# Fitting a nanobody to a DUF6434 domain

A glutamate on a helix of the target, a DUF6434 domain-containing protein from Gammaproteobacteria, is the landmark of this site. Four residues of the starting nanobody gather around it, while the nanobody's CDR3 reaches across to a neighbouring loop. All structures and outcomes here come from computer prediction, and none from a laboratory measurement.

Target sequence: MDNVDWHKNHINDSTIITDSYKTTQNVRRYFKSKFGENFKFDRDFMNWINNATGLTMGDASEEWAKRQKSK

Starting nanobody: QVQLVESGGGLVQAGDSLTLSCAASGRTDSILLMGWFRQHPGKEREFVASIYSYSGTTYYADSVKGRFTISRDDVKNMVYLQMNSLKPEDTAVYYCAARRLRPGARPGEYYDYWGQGTQVTVSS

In silico complex, binder last:
């Protein structure tokens, strides 16, 4: 199976967001490694990423960056 | 609708430098990733370089690392490929490509928009 184990698999920019996506501590570690230990999901971004099937985690990190520049 | 127009291709000698440009127009606000691909005669397109719009994160194929640099100008909606130390093996048609956010589409490295290509020829 080409499914991602969102609890255990290594997550990098090329990882595809599948139907099984869950915001786990492993996913939080990915974002903290890119944006720092102060990274926290907000409600809007969590809703967005939960509907981002087919995109990559690199795409998701870029969407986060876009949203930070809009603030 | 997004339109991509490449420019800057041409004939150069091995060891020369060349800069390719890609102008994006239309609904560009949803584009997060732009990149360059190339197609050698008789072969499939291959990835060269890409750059994310807001973070500026870049990726390069191993064959071009250290020689090529991708950059962007978000005010002008331009992406550039600076090609240094060109080799005859770099001879190809170079295509600009862009990905927008399109959940539910084909997974992975799918690009939605493509330019018509610009020829780069490197003589020995």
């Amino acid at each position: 199976m080409d499914n991602v184990d969102w609890h255990k698999n290594h997550i990098n920019d090329s990882t595809i967001i599948t139907d099984s996506y869950k915001t786990t501590q492993n996913v939080r570690r990915y974002f903290k490694s890119k944006f720092g230990e102060n990274f926290k999901f907000d409600r809007d971004f969590m809703n967005w990423i939960n509907n981002a099937t087919g995109l990559t985690m690199g795409d998701a990190s870029e969407e986060w960056a876009k949203r930070q520049k809009s603030k | 609708q997004v339109q991509l127009v490449e420019s800057g291709g041409g004939l150069v000698q091995a060891g020369d430098s060349l800069t390719l440009s890609c102008a994006a127009s239309g609904r560009t606000d949803s584009i997060l990733l732009m990149g360059w691909f190339r197609q050698h005669p008789g072969k499939e397109r291959e990835f060269v370089a890409s750059i994310y719009s807001y973070s500026g994160t870049t990726y390069y194929a191993d064959s071009v690392k250290g020689r090529f640099t991708i950059s962007r100008d978000d005010v002008k909606n331009m992406v550039y490929l600076q090609m240094n130390s060109l080799k005859p093996e770099d001879t190809a048609v170079y295509y600009c490509a862009a990905r927008r956010l399109r959940p539910g589409a084909r997974p992975g490295e799918y690009y939605d928009y493509w330019g018509q290509g610009t020829q780069v020829t490197v003589s020995s």

Residues are numbered sequentially along each chain, not by an antibody scheme; the landmark is the target's Glu62. Each design edits the current lead, initially the starting nanobody, and is compared with it.

## 1. A105Y

With A105Y, computed binding goes down sharply. The binder's Ala105, in CDR3, only grazes the target's Gly54. The tyrosine design has no reliable pose, so its contacts are unknown, but a large ring may be hard to accommodate so near the target's loop.

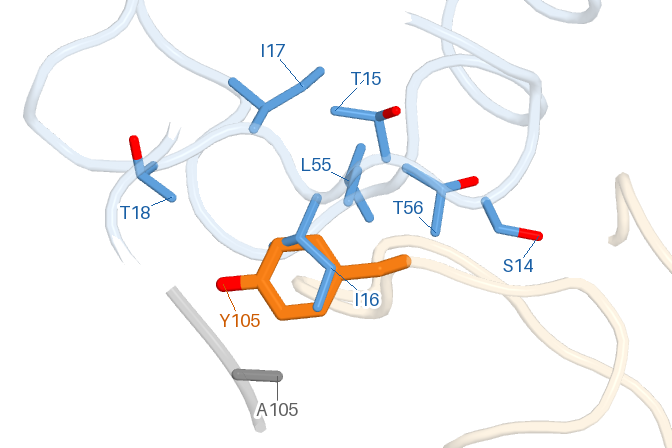
A105Y overlaid on the earlier pose, with the old side chain gray, the new one orange, and target residues including Ile16, Leu55 and Thr56 blue. The close-ups each come from a single predicted structure, whose polar contacts are dashed; the description keeps to bonds found in a majority of the models.

## 2. L101F

L101F underperforms in silico. The binder's Leu101, in CDR3, rests against the target's Trp48, Leu55 and Asp59, a largely hydrophobic patch. Phenylalanine is hydrophobic too, yet gives no dependable pose, suggesting that side-chain shape matters here.

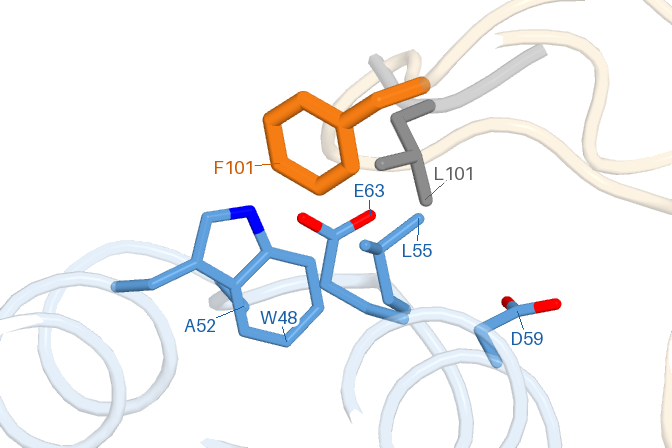
L101F beside target Trp48, Leu55 and Asp59.

## 3. R99K, P103L and G108R

Predicted affinity falls steeply when R99K, P103L and G108R are combined in CDR3. In the current lead, Arg99 forms a salt bridge with target Asp59, Pro103 lies against target Leu55, and Gly108 makes a backbone-to-backbone hydrogen bond with target Gly54. The edited nanobody cannot be placed with confidence. Replacing proline and glycine could reshape the loop, but no single edit can be blamed.

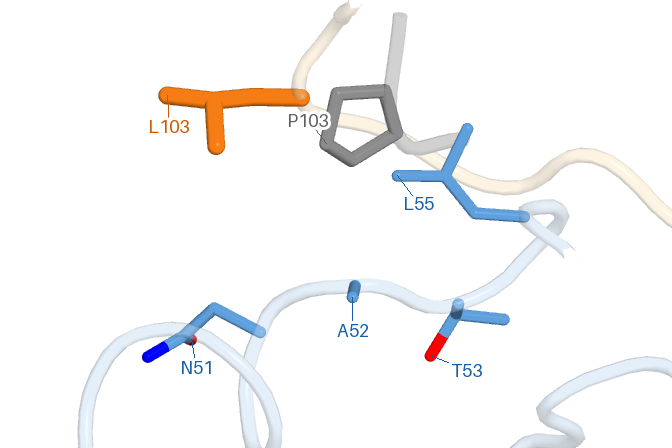
P103L overlaid on the earlier pose, near target Thr53 and Leu55.

## 4. Y52L

Y52L greatly reduces predicted binding. The binder's Tyr52, in CDR2, covers the target's Gly58, Asp59 and Glu62, and hydrogen-bonds to both the side chain and backbone of Asp59. Leucine yields no trustworthy pose. It is shorter and has no polar tip, probably a poor match for this acidic surface.

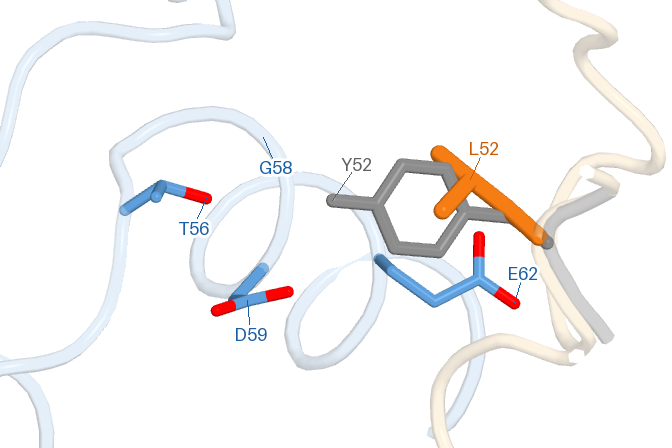
Y52L overlaid on the earlier pose, facing target Gly58, Asp59 and Glu62.

## 5. Y59V

Computed binding goes down with Y59V. The binder's Tyr59, in CDR2, leans on the target's Asp13 and hydrogen-bonds to it. Valine has neither the reach nor the hydroxyl, which may explain the loss, although its own placement is uncertain.

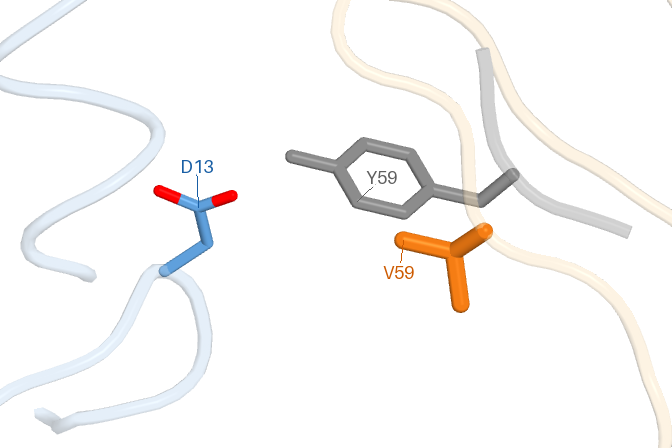
Y59V near target Asp13.

## 6. S55K

The S55K design underperforms in silico by a wide margin. The binder's Ser55, in CDR2, hydrogen-bonds to target Glu62 through both backbone and side chain. Lysine offers a complementary charge, but no convincing pose emerges. A short hydroxyl-bearing residue seems to suit this close approach better than a long cation.

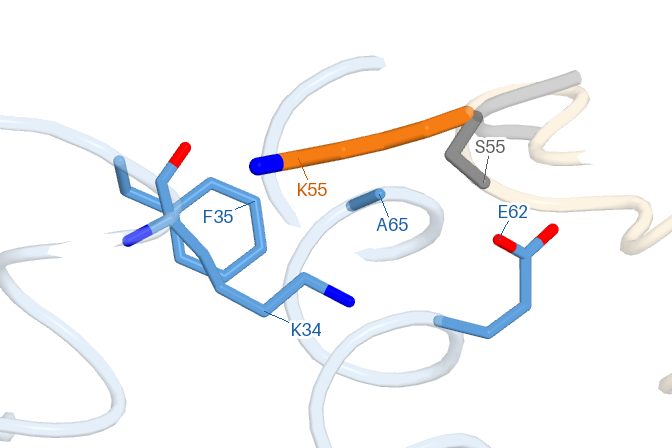
S55K overlaid on the earlier pose, among target Lys34, Phe35, Glu62 and Ala65.

## 7. Y54R

After Y54R, predicted affinity falls a long way. The binder's Tyr54, in CDR2, lies along the target helix over Glu62, Ala65, Lys66 and Lys69, with its backbone hydrogen-bonded to Glu62. The arginine design has no settled pose. Giving up the ring and bringing positive charge near two lysines are both plausible costs.

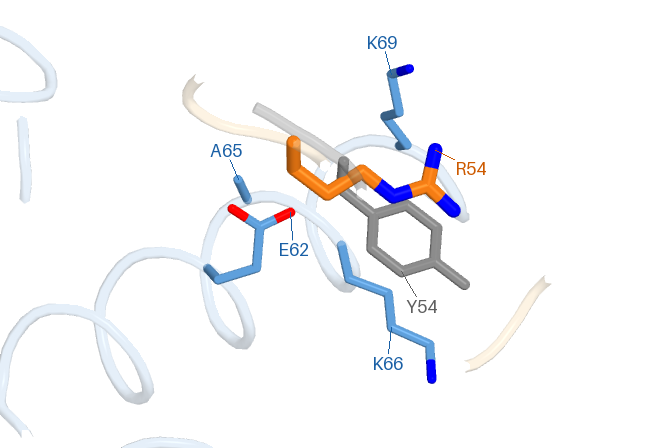
Y54R beside target Glu62, Ala65, Lys66 and Lys69.

## 8. R99Q

Predicted binding is much reduced by R99Q. Glutamine is polar but neutral, so it cannot reproduce the salt bridge from the binder's Arg99 to target Asp59, and the pose becomes uncertain. Design 3 kept the charge with lysine, but its other edits leave open whether charge alone suffices.

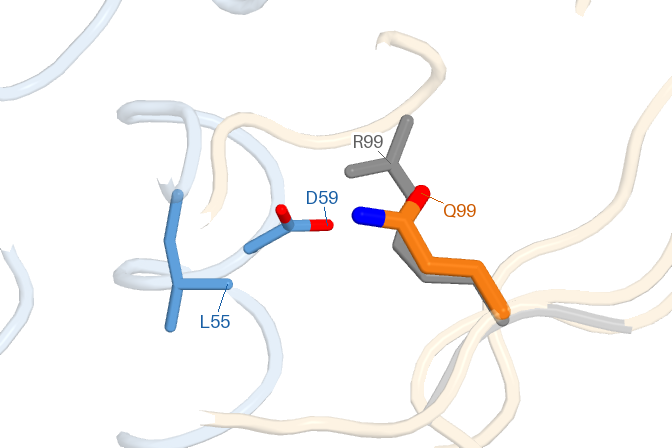
R99Q overlaid on the earlier pose, near target Leu55 and Asp59.

## 9. Y52R, S55T and E109I

With Y52R, S55T and E109I together, computed binding goes up. The binder's Arg52 covers the same target residues as the tyrosine, Gly58, Asp59 and Glu62, but trades the hydrogen bonds to Asp59 for a salt bridge. Its Thr55 keeps both of serine's hydrogen bonds to target Glu62 and also touches target Phe35, presumably through the added methyl group. In CDR3, Ile109 settles against target Thr56, whereas Glu109 had no lasting contact.

Each edit could contribute, and their shares cannot be separated. All three carry forward in what is now the current lead.

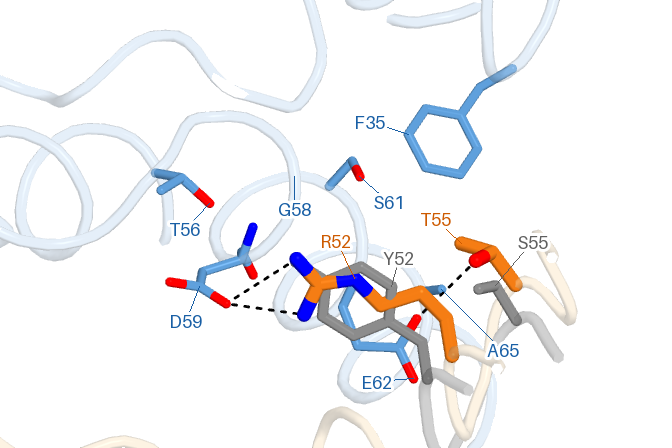
Y52R and S55T with target Phe35, Gly58, Asp59 and Glu62.

## 10. D29G, S30G and Y54H

The combination of D29G, S30G and Y54H falls far behind in silico. In the current lead's CDR1, the backbone of Asp29 hydrogen-bonds to target Lys66, which Ser30 just brushes. No reliable pose remains after editing. Two glycines may loosen CDR1, and histidine may cover less of the target helix than the binder's Tyr54, but these effects are confounded.

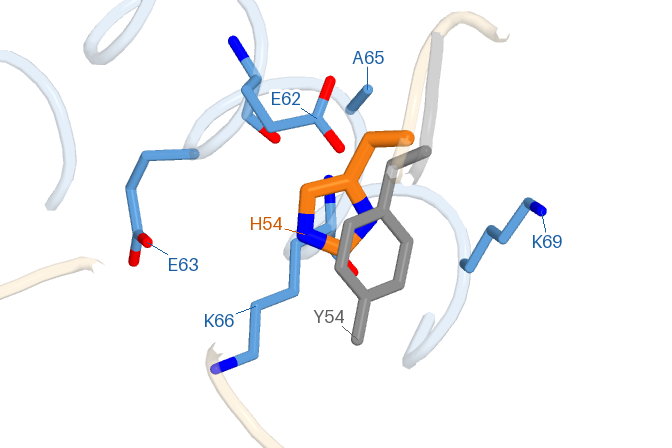
Y54H overlaid on the earlier pose, beside target Glu62, Ala65, Lys66 and Lys69.

## 11. Y59F

Predicted affinity falls with Y59F. Removing only the hydroxyl from the binder's Tyr59 loses the hydrogen bond to target Asp13, and the ring now scarcely reaches that residue. The binder's Thr55 gains contact with target Glu62, evidently too little to compensate. Together with Y59V, this points to the hydroxyl as the useful feature.

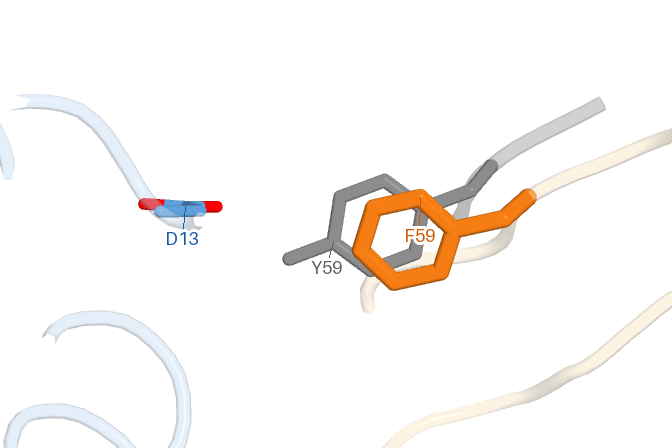
Y59F near target Asp13.

## 12. Y54R, L101R and G108A

Y54R, L101R and G108A together send computed binding far down. In the current lead, Tyr54 lies on the target helix, Leu101 meets target Trp48, Leu55 and Glu63, and Gly108 bonds to the backbone of target Gly54. The new design cannot be positioned reliably. Y54R was already costly alone, so the result says little about the other two edits.

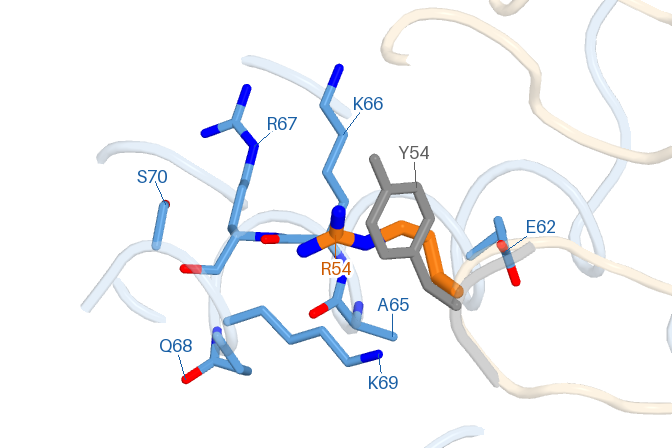
Y54R overlaid on the earlier pose, along target Glu62, Ala65, Lys66 and Lys69.

## 13. T57D

Predicted binding is improved by T57D. The binder's Thr57, in CDR2, makes only glancing contact with the target's Asp13 and Lys34. Aspartate forms a salt bridge with Lys34, and the binder's Thr55 gains contact with target Ser61. The new negative charge also sits close to Asp13, but the gains apparently outweigh that repulsion. This design becomes the current lead.

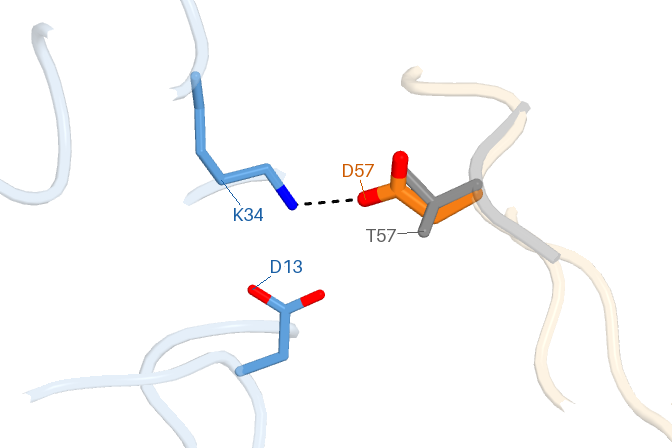
T57D with target Asp13 and Lys34.

## 14. S30E, R52E and P103N

With S30E, R52E and P103N, predicted affinity falls heavily, and the pose is unresolved. Beforehand, the binder's Ser30 skims target Lys66, Arg52 pairs with target Asp59, and Pro103 rests on target Leu55. Reversing the charge at position 52, beside the target's Asp59 and Glu62, is a likely cause, though it is not isolated from the other edits.

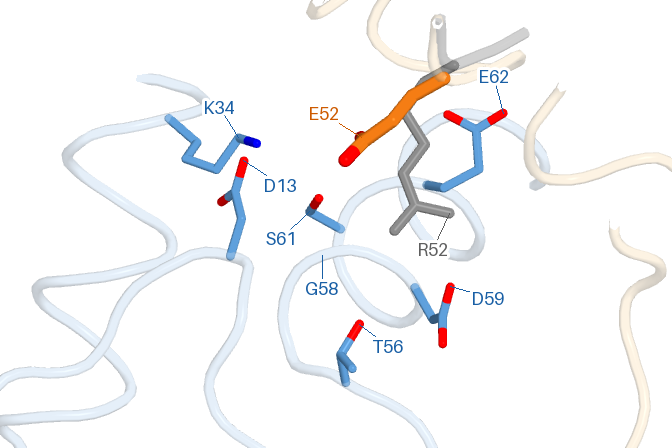
R52E overlaid on the earlier pose, facing target Gly58, Asp59 and Glu62.

## 15. G108T

G108T underperforms the current lead in silico. The backbone hydrogen bond from the binder's Gly108 to target Gly54 disappears, and threonine finds no stable contact in its place. The bond from the binder's Asp29 to target Lys66 is also lost. Glycine may permit a backbone shape or close approach that a side chain hinders, consistent with the designs containing arginine or alanine here.

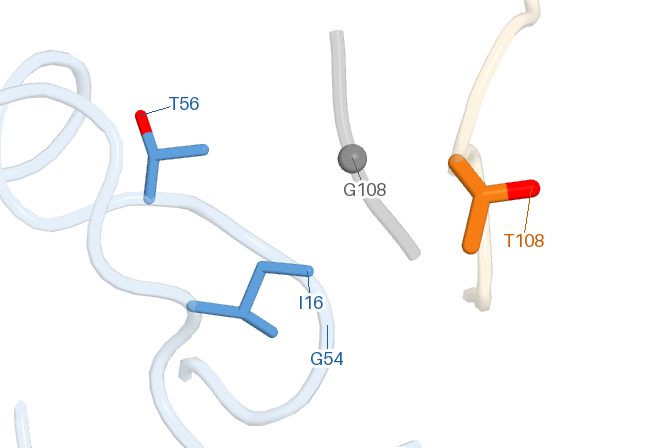
G108T near target Ile16, Gly54 and Thr56.

## 16. R52K, Y59F and L101A

Predicted binding is strongly reduced by R52K, Y59F and L101A, and no dependable pose results. Lysine keeps the charge with which the binder's Arg52 engages target Asp59, but lacks its broad guanidinium group. Phenylalanine lacks the hydroxyl that bonds to target Asp13, and alanine offers less surface to target Trp48 and Leu55 than leucine does. Only Y59F has been tested alone, so the blame cannot be divided.

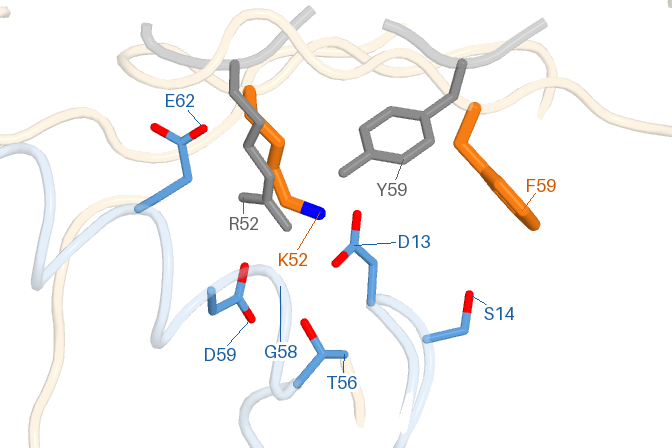
R52K and Y59F with target Asp13, Gly58, Asp59 and Glu62.

## What the target wants

Design 13, carrying Y52R, S55T, T57D and E109I, is the best overall. Its predicted binding is far better than that of the starting nanobody, although the modelled interface is only moderately confident.

Its sequence: QVQLVESGGGLVQAGDSLTLSCAASGRTDSILLMGWFRQHPGKEREFVASIRSYTGDTYYADSVKGRFTISRDDVKNMVYLQMNSLKPEDTAVYYCAARRLRPGARPGIYYDYWGQGTQVTVSS

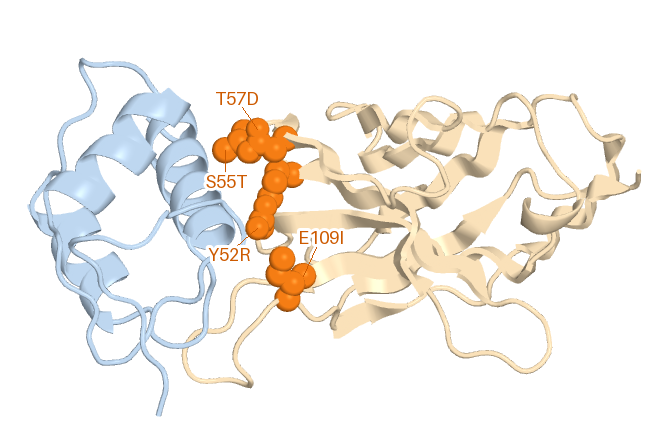
The whole final complex, with the target pale blue, the binder pale orange, and side chains that differ from the start as orange spheres.

The predictions favor charges placed against specific partners: binder Arg52 and Arg99 at target Asp59, and binder Asp57 at target Lys34. Around target Glu62, they favor backbone hydrogen bonds from binder positions 53 to 55, a tyrosine at 54 lying along the helix, and a small hydroxyl-bearing residue at 55. The binder's Tyr59 appears to need its hydroxyl for target Asp13.

In CDR3, they favor Leu101 against target Trp48 and Leu55, a small residue at 105, and Gly108 against the backbone of target Gly54. Binder Pro103 and Ile109 add contacts with target Leu55 and Thr56. Support for these two, as for Arg52 and Thr55, comes only from combined edits.

On the binder, the predictions argue against long cations at 54 or 55, leucine and probably an acid at 52, glutamine at 99, aromatic rings at 101 or 105, and a side chain at 108.